# Side-chain edits to a helical minibinder against LolA

The target was LolA from a Gammaproteobacteria bacterium, the carrier protein that ferries lipoproteins across the periplasm to the outer membrane. Its binding site lay mainly on β-strands and adjoining loops, where hydrophobic side chains were interspersed with polar and acidic ones. The binder was a 66-residue minibinder with an N-terminal loop and two helices. All structures and binding outcomes described here were computed rather than measured.

Target sequence: MRIILLFISSFIWSQDLSDLLLKNQKFTTDIIIIDADSIVSKGSMSYVDGDFVYLTKHPSKQVLAGLKDKLFIQDDDFKQVMIYDDDDSFLIKKLLLNKYDYVELSCKSKCYKLDINDERISEAIIIFKNDLLYEMHIMDFQNNKFLINFENFLHESSNITYVPPDGYEIITND

Starting binder sequence: NNSSSSYPFFYYFQMYLVKKMINKVKKKGDSEENRKKIRRLLKRLEYLEEKAREFLEEQEEEEEEQ

Modelled complex:
């Protein structure tokens, strides 16, 4: 004789991370990066389909631009532009590229723990509020925890362009 | 030193990138041009290390003040 237990499962509507990332492929935002309650970087970012410009004045005046698989780092104190072949090294962009496995966490907002293969990252969490990018939490292998806040977030941006300023030294590995 | 102190995230990110570029230049072979590039990159790395140290010292002073 077999006893069959019927379980009534509740269906929970859950929005997939890939859908949320697709909704946030074109934006402008202010960014504040916090470590141990101190602001360690502050700037603004424009992002369109993996291309970006991040402008910061704190801790120093710099421009980070990701275009055409290149990462440009402009340092106005040194009057230099460093050019790297790999723009995936900017961690904020790396979390926005759906090139990882993930799990949804039980949070008040939509949040996901990302399995990112990067030697700098032991844990990465991305958080959305009202379908907008809201926060990122990044932990390194030394238990340093970074909170990245997205403020004044808008789903609009001009095309991403960047040209090194005249008179700056250009440093490449070529 | 990193349990309750600010981490110089932005400077350590750039140091990571400079170290990657040094390694890529080394892989291209030993030439006078490549040695000049490596010397410039090492000076950049030294600058970033100094800035990271200054950032940590500034944050420690702020944390000690009321």
């Amino acid at each position: 004789m077999r006893i069959i237990l019927l379980f009534i499962s509740s269906f929970i509507w859950s929005q997939d991370l890939s859908d949320l990332l697709l909704k946030n492929q074109k934006f402008t935002t202010d960014i504040i990066i916090i470590d141990a309650d101190s602001i360690v970087s502050k700037g603004s970012m424009s992002y369109v389909d993996g291309d970006f410009v991040y402008l910061t004045k704190h801790p120093s005046k710099q421009v980070l631009a990701g275009l055409k698989d290149k990462l440009f780092i402009q340092d106005d104190d040194f009057k230099q532009v460093m050019i790297y072949d790999d723009d995936d090294s900017f961690l904020i962009k790396k979390l926005l590229l759906n090139k990882y496995d993930y799990v949804e966490l039980s949070c008040k907002s939509k949040c996901y723990k990302l399995d990112i293969n990067d030697e700098r990252i032991s844990e990465a969490i991305i958080i959305f509020k009202n379908d907008l990018l809201y926060e990122m939490h990044i932990m390194d292998f030394q238990n340093n925890k970074f909170l990245i806040n997205f403020e004044n977030f808008l789903h609009e941006s001009s095309n991403i362009t960047y040209v090194p300023p005249d008179g700056y030294e250009i440093i490449t590995n070529d | 030193n990193n349990s309750s102190s600010s981490y110089p995230f932005f400077y350590y990110f750039q140091m990571y990138l400079v170290k990657k570029m040094i390694n890529k230049v080394k892989k291209k072979g030993d030439s006078e041009e490549n040695r000049k590039k490596i010397r410039r990159l090492l000076k950049r790395l030294e600058y970033l290390e100094e800035k990271a140290r200054e950032f940590l010292e500034e944050q420690e002073e702020e944390e000690e003040e009321q």

Each variant was made from the running best, initially the starting binder, and compared with it. All edits refer to binder residues.

## F55W

F55W left predicted affinity about the same and was not kept. In helix 2, Phe55 lay against target Val40 and Pro59. The larger indole preserved these contacts and reached target His58, but the added surface brought no evident benefit.

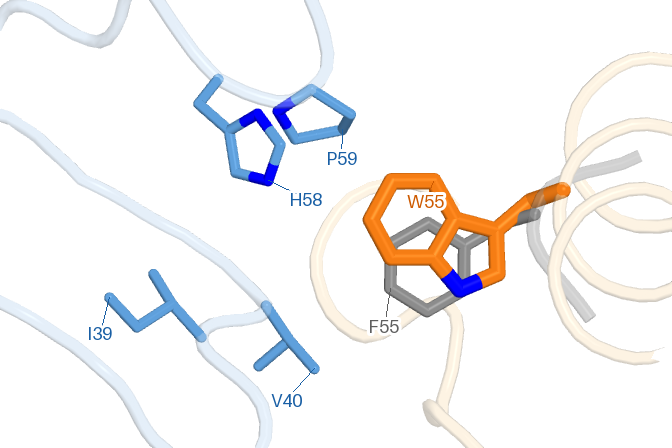
F55W, with the old side chain in gray, the new one in orange, and target Ile39, Val40, His58 and Pro59 in blue. Here and below, any dashes link polar atoms that lie close in one sampled model; a bond that most other predictions lack is treated as absent in the text.

## F13Y

The F13Y variant ranked level with the starting binder and was set aside. Phe13, in helix 1, sat among target Leu64, Leu71, Ser89 and Phe90. Tyrosine formed hydrogen bonds to Ser89 and the Phe90 backbone, while the Leu71 contact and the bond from binder Lys20 to Ser89 disappeared. These gains and losses may have cancelled.

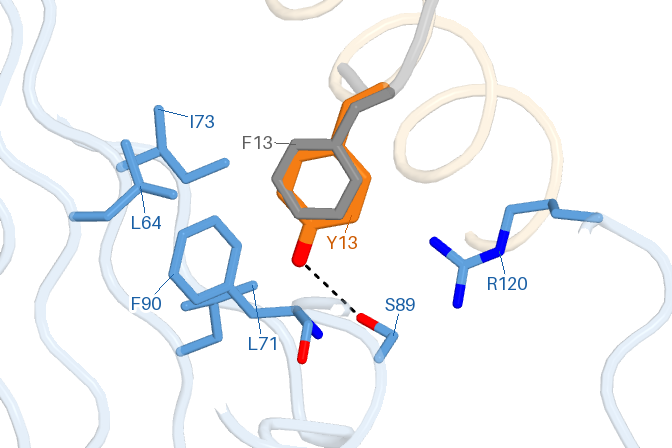
F13Y among target Leu64, Leu71, Ser89 and Phe90.

## R44Y

Predicted affinity rose with R44Y, which became the running best. Arg44, in helix 2, had formed a salt bridge with target Asp75 and rested against Phe78 and Met82. Tyrosine replaced the salt bridge with a hydrogen bond, retained the packing and extended it to target Gln80, which also gained a hydrogen bond from binder Arg40. A rigid ring with a polar tip probably suited this mixed surface better than a flexible, charged chain.

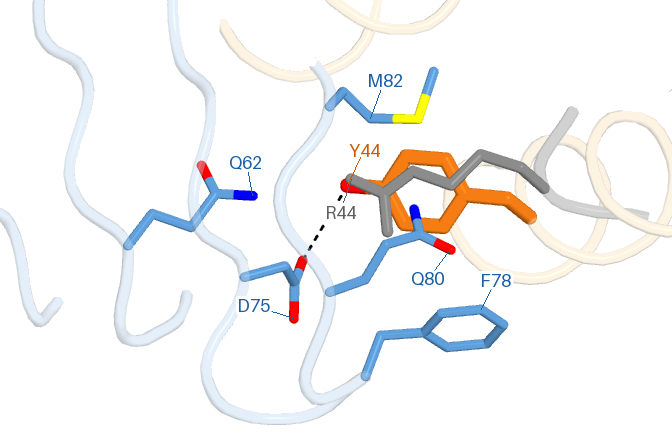
R44Y beside target Asp75, Phe78, Gln80 and Met82.

## M21N

M21N made little difference to predicted binding and was not carried forward. Met21, in helix 1, touched target Met82, Tyr84, Thr172 and Asn173, whereas the shorter asparagine reached only Asn173. Binder Tyr44 also lost its hold on target Asp75, and binder Lys28 gained a hydrogen bond to the backbone of target Asp174. The lost contacts were apparently dispensable or compensated.

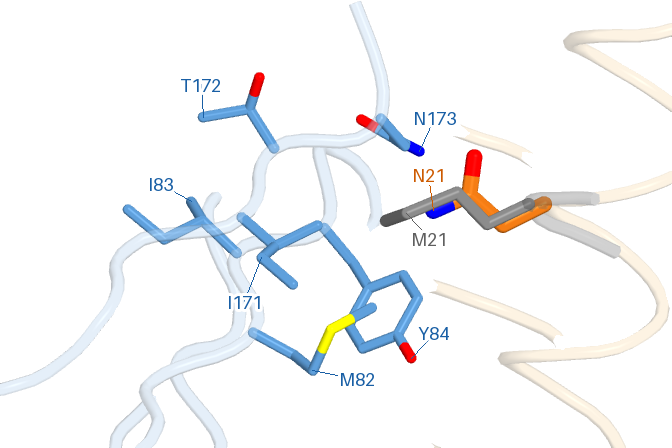
M21N near target Met82, Tyr84, Thr172 and Asn173.

## Y11F

With Y11F, the ranking held steady and the running best stayed in place. Removing the hydroxyl from this helix 1 residue removed a hydrogen bond to target Ser60, but the ring still met Pro59. Binder Lys20 regained a salt bridge to target Asp86 that had been lost with R44Y. The hydroxyl seemed to offer little net advantage.

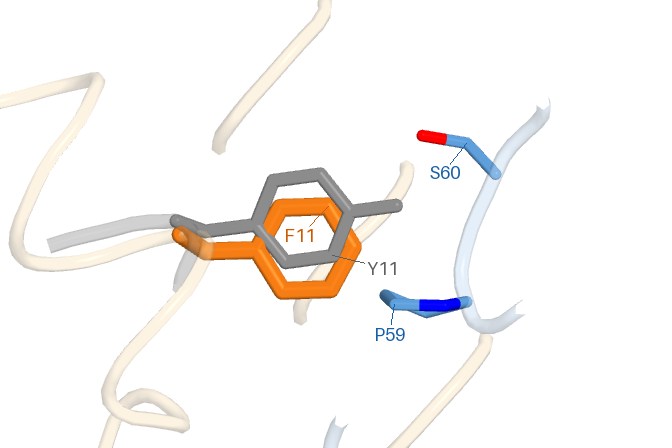
Y11F next to target Pro59 and Ser60.

## Y11F + Q14N + V18Q

The combination Y11F + Q14N + V18Q was predicted to diminish binding and was dropped. Along helix 1, Phe11 again lacked the bond to target Ser60. Asn14 kept the hydrogen bond to target Gln62 but no longer reached Ile73. Val18 had only grazed target Met82 and Tyr84, whereas Gln18 leaned on the former and hydrogen-bonded to the latter. Because Y11F alone was neutral, the shorter residue at 14 or a polar amide against a hydrophobic surface at 18 was the likelier cause, though these were not separated.

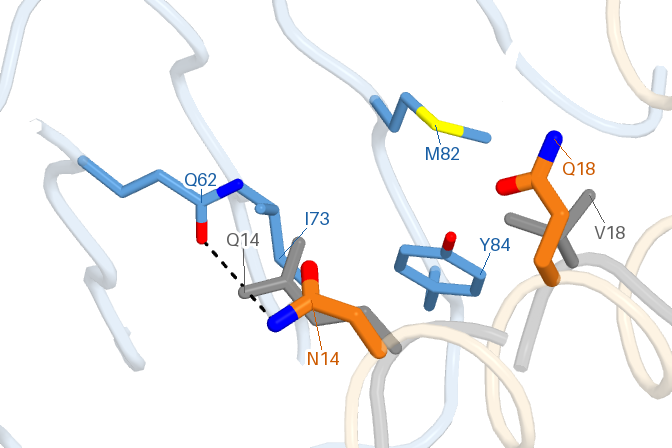
Q14N and V18Q with target Gln62, Ile73, Met82 and Tyr84.

## F9M + R40Q + Q59E

Predicted affinity was essentially unchanged by F9M + R40Q + Q59E, and none was retained. In helix 1, Met9 traded the phenylalanine's contacts with target Ile33 and Leu91 for Asp140 and Asn144, kept Phe146, and bonded through its backbone to Asp35. In helix 2, Gln40 gave up the salt bridge to target Glu169 while still engaging Gln80 and Ile171, and Glu59 preserved a hydrogen bond to target Ser38. Either each edit was tolerated or their effects offset one another.

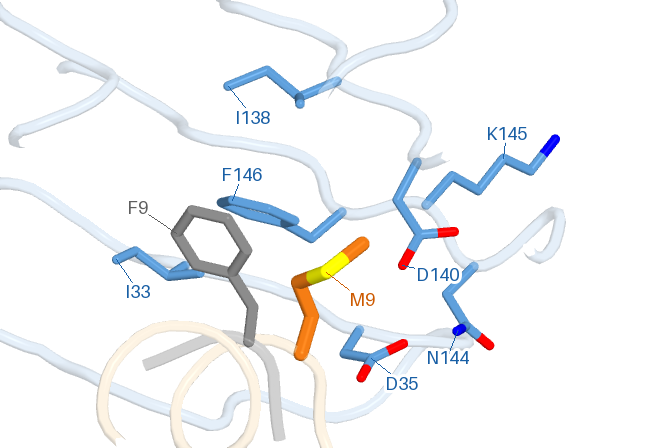
F9M among target Ile33, Asp35, Asp140, Asn144 and Phe146.

## L17W + K28Y + Y47H

L17W + K28Y + Y47H ranked alongside the running best without replacing it. In helix 1, Leu17 had touched target Tyr84, while Trp17 also spread over Leu64, Leu71, Ile73 and Phe90 and hydrogen-bonded to Ser89. Tyr28 bonded to target Asn173, as the lysine had, and added packing there and on Asp174. In helix 2, His47 kept target Phe78 but lost Asp75. Binder Phe13 withdrew from target Leu64 and Phe90, so the tryptophan may partly have taken over surface that was already covered.

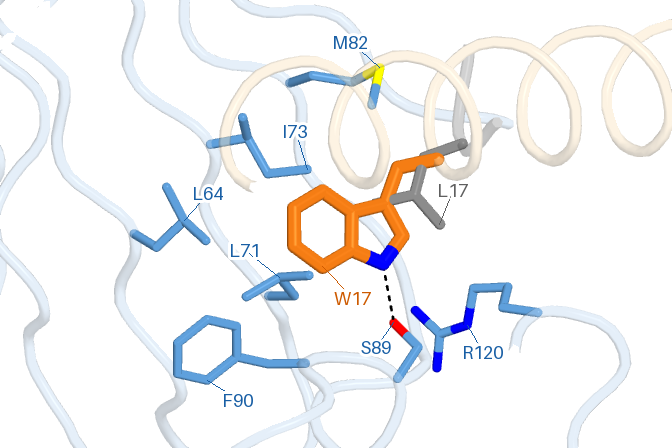
L17W among target Leu64, Leu71, Ile73, Ser89 and Phe90.

## Y44V

Predicted affinity fell with Y44V, so tyrosine stayed. Valine reached only target Met82, giving up the hydrogen bond to Asp75 and the packing against Asp75, Phe78 and Gln80. Binder Arg40 also lost its bond to Gln80. A short, branched side chain was probably unable to span this patch.

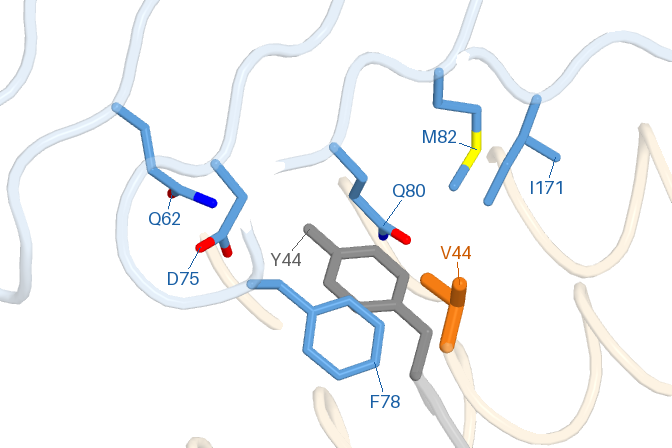
Y44V facing target Asp75, Phe78, Gln80 and Met82.

## Y7F

Y7F was predicted to stabilize the complex and joined R44Y in the running best. Tyr7, in the N-terminal loop, had only brushed target Asp35, and Phe7 made no persistent target contact, so its own contacts did not explain the gain. An indirect effect was possible, since binder Phe9, Phe10 and Phe13 newly met target Ile138, Ile33 and Arg120, respectively.

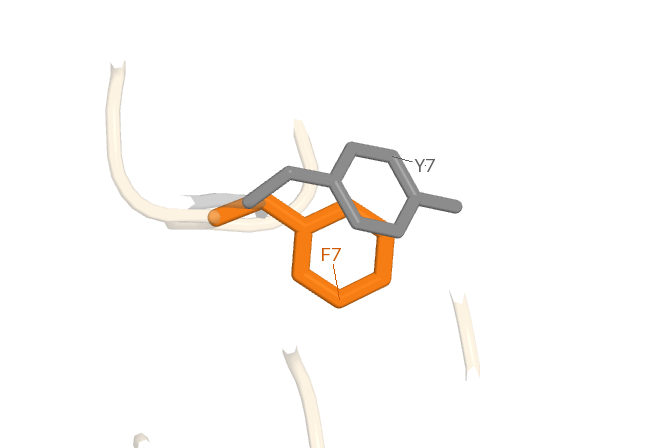
Y7F, with no target residue near enough to be drawn.

## K43R

K43R had no appreciable effect on predicted binding and was not adopted. Lys43, in helix 2, scarcely reached target Phe78, whereas arginine settled against it. Guanidinium groups can pair well with aromatic rings, but this contact seemed to add little.

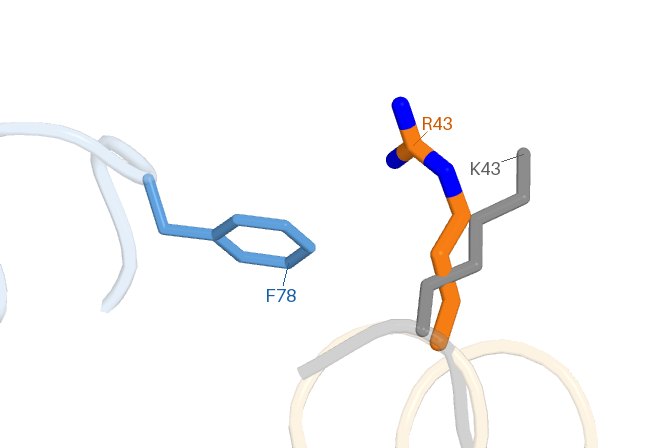
K43R beside target Phe78.

## M21Y

Predicted affinity decreased sharply with M21Y, and methionine was retained. Tyrosine kept only target Asn173, losing Met82, Tyr84 and Thr172, and the backbone hydrogen bond from binder Leu17 to target Tyr84 disappeared. Asparagine had shed the same side-chain contacts without penalty, so lost packing alone was an unlikely explanation. More plausibly, the bulky, rigid ring did not fit and shifted helix 1.

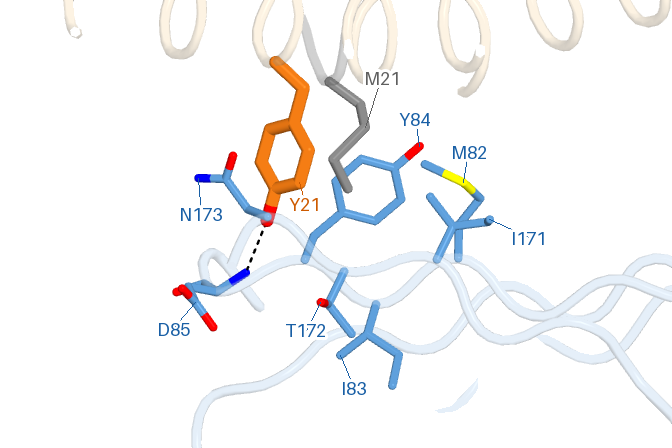
M21Y near target Met82, Tyr84, Ile171, Thr172 and Asn173.

## L41M

The L41M variant ranked about the same, leaving the running best unaltered. At this helix 2 position, leucine and methionine both lay against target Met82 and Ile171. Hydrophobic side chains of similar size appeared interchangeable here.

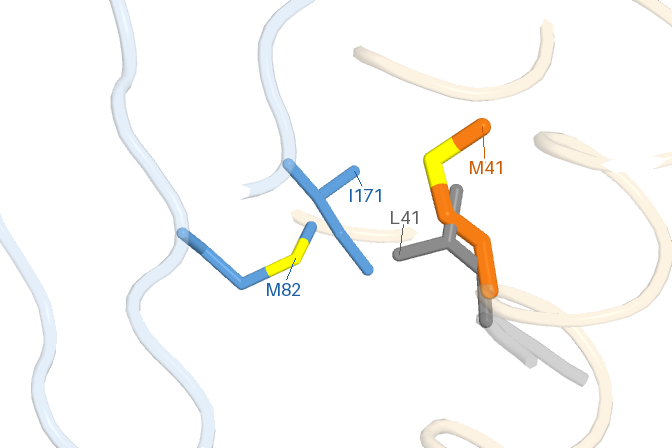
L41M against target Met82 and Ile171.

## Y44Q

Y44Q ranked far worse and was discarded. Glutamine touched target Phe78 and hydrogen-bonded to Gln80, but lost the tyrosine's contacts with Asp75 and Met82. Together with the arginine and valine results, this suggested that position 44 needed to span the patch from Asp75 to Met82, and that an aromatic ring did so most effectively.

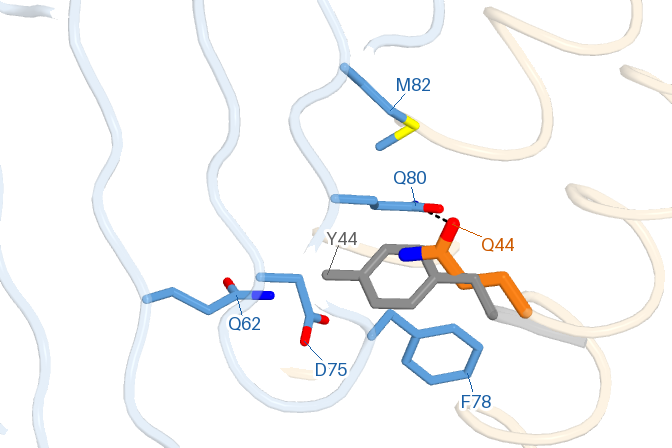
Y44Q facing target Asp75, Phe78, Gln80 and Met82.

## Y16S + Y47F + F55W

Together, Y16S + Y47F + F55W were predicted to boost binding, and all entered the running best. In helix 1, Tyr16 had engaged target Glu119 and Arg120, while the small Ser16 simply hydrogen-bonded to Arg120. Phe47 lost the tyrosine's hydrogen bond to target Asp77 but stayed against Asp77 and Phe78. Phe55 had touched target Ile39 and Val40, whereas Trp55 bonded to the Ile39 backbone and covered Val40, His58 and Pro59.

The binder also shifted, bringing its Phe9 against target Met139, Asn144 and Lys145. No single edit could be credited, particularly as F55W alone had been neutral in the starting binder.

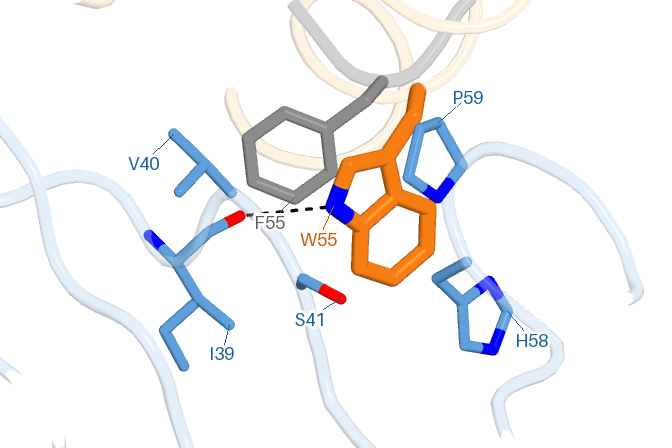
F55W with target Ile39, Val40, His58 and Pro59, the old binder superimposed on the new pose.

## F10Q

F10Q was predicted to destabilize the complex and was not kept. Phe10, early in helix 1, had nestled against target Ile33, Val40, Ser41 and Phe146, with its backbone bonded to Asp35. Glutamine instead hydrogen-bonded to target Thr56, Ser60 and Gln62, and binder Pro8 and Phe9 lost their contacts with target Asp35. The new bonds, which must compete with water, probably could not repay the loss of aromatic packing.

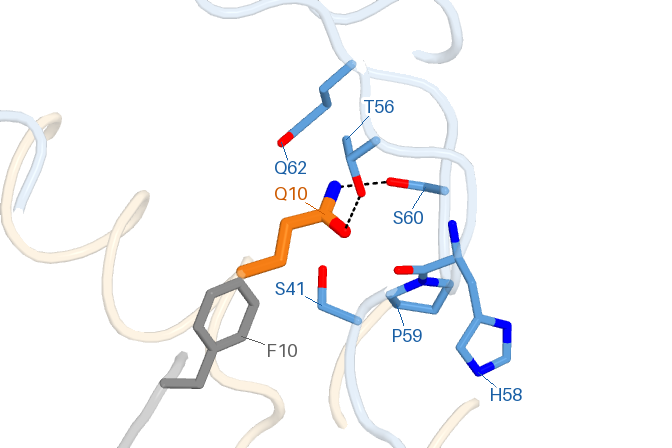
F10Q with target Ser41, Thr56, Ser60 and Gln62, the old binder superimposed on the new pose.

## W55Y

With W55Y, predicted affinity decreased, so tryptophan remained. Tyrosine still met target Val40 and His58 but lost Pro59 and the hydrogen bond to the Ile39 backbone. Binder Ala52 also parted from Pro59. In this pose, the indole seemed better shaped to cover the target loop while donating a bond to the neighbouring strand.

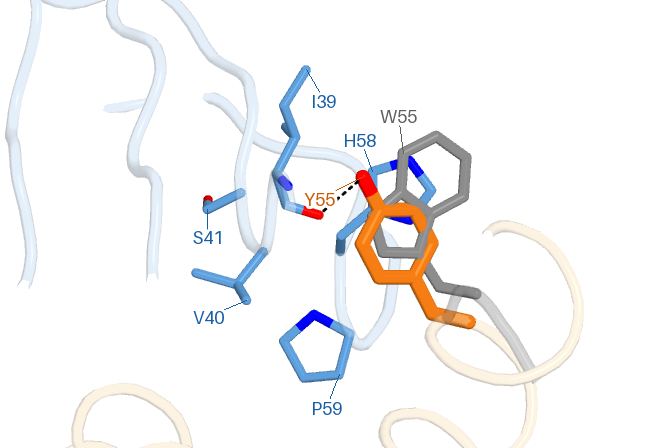
W55Y beside target Ile39, Val40, His58 and Pro59.

## F47W

The F47W variant ranked worse, and phenylalanine was kept. Tryptophan preserved the contacts with target Asp77 and Phe78 and added Ser60 and Asp75, so the contacts did not readily explain the decline. One possibility was that the larger ring shielded acidic groups from water without bonding to them.

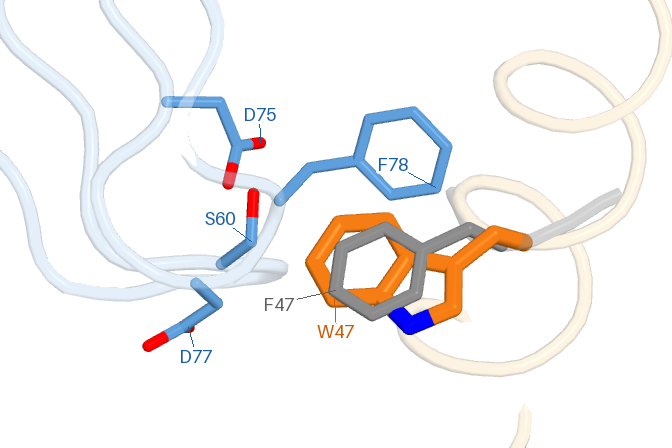
F47W near target Ser60, Asp75, Asp77 and Phe78.

## Y7F + Y16S + R44Y + Y47F + F55W

The best design overall carried Y7F + Y16S + R44Y + Y47F + F55W. It ranked far better than the starting binder, and its interface was modelled with confidence.

Final binder sequence: NNSSSSFPFFYYFQMSLVKKMINKVKKKGDSEENRKKIRRLLKYLEFLEEKAREWLEEQEEEEEEQ

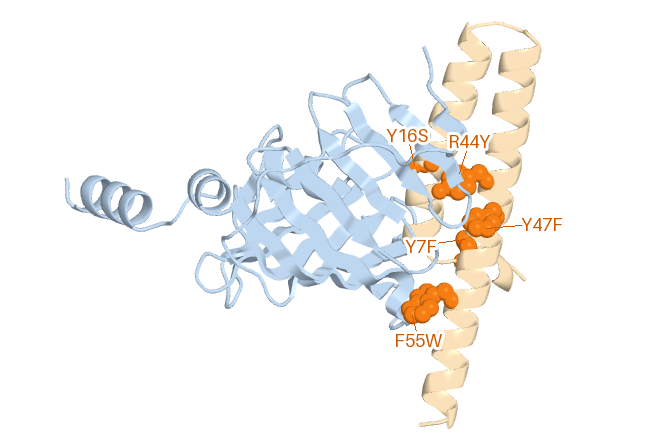
The whole final complex, with the target in pale blue, the binder in pale orange and side chains that differ from the start as orange spheres.

## What the predictions favored against LolA

The predictions favored aromatic side chains on both helices, each sized to its patch. The clearest case was tyrosine at binder position 44, spanning target Asp75, Phe78 and Met82. Phenylalanine at 10 suited the hydrophobic surface of target Ile33, Val40 and Phe146, with binder Phe9 and Phe13 covering further surface nearby. Tryptophan at 55 outranked tyrosine between target Ile39 and Pro59, although it improved on phenylalanine only in company with binder Ser16 and Phe47. Phenylalanine at loop position 7 was also favored, apparently indirectly.

The edits to avoid were valine or glutamine at binder position 44, glutamine at 10, a bulky ring at 21, tryptophan at 47, and the combination of Asn14 and Gln18 with Phe11. Conservative changes at 11, 13, 41 and 43 were tolerated individually. Extra contacts or hydrogen bonds did not reliably increase predicted affinity, which appeared to depend more on preserving aromatic packing without crowding the site.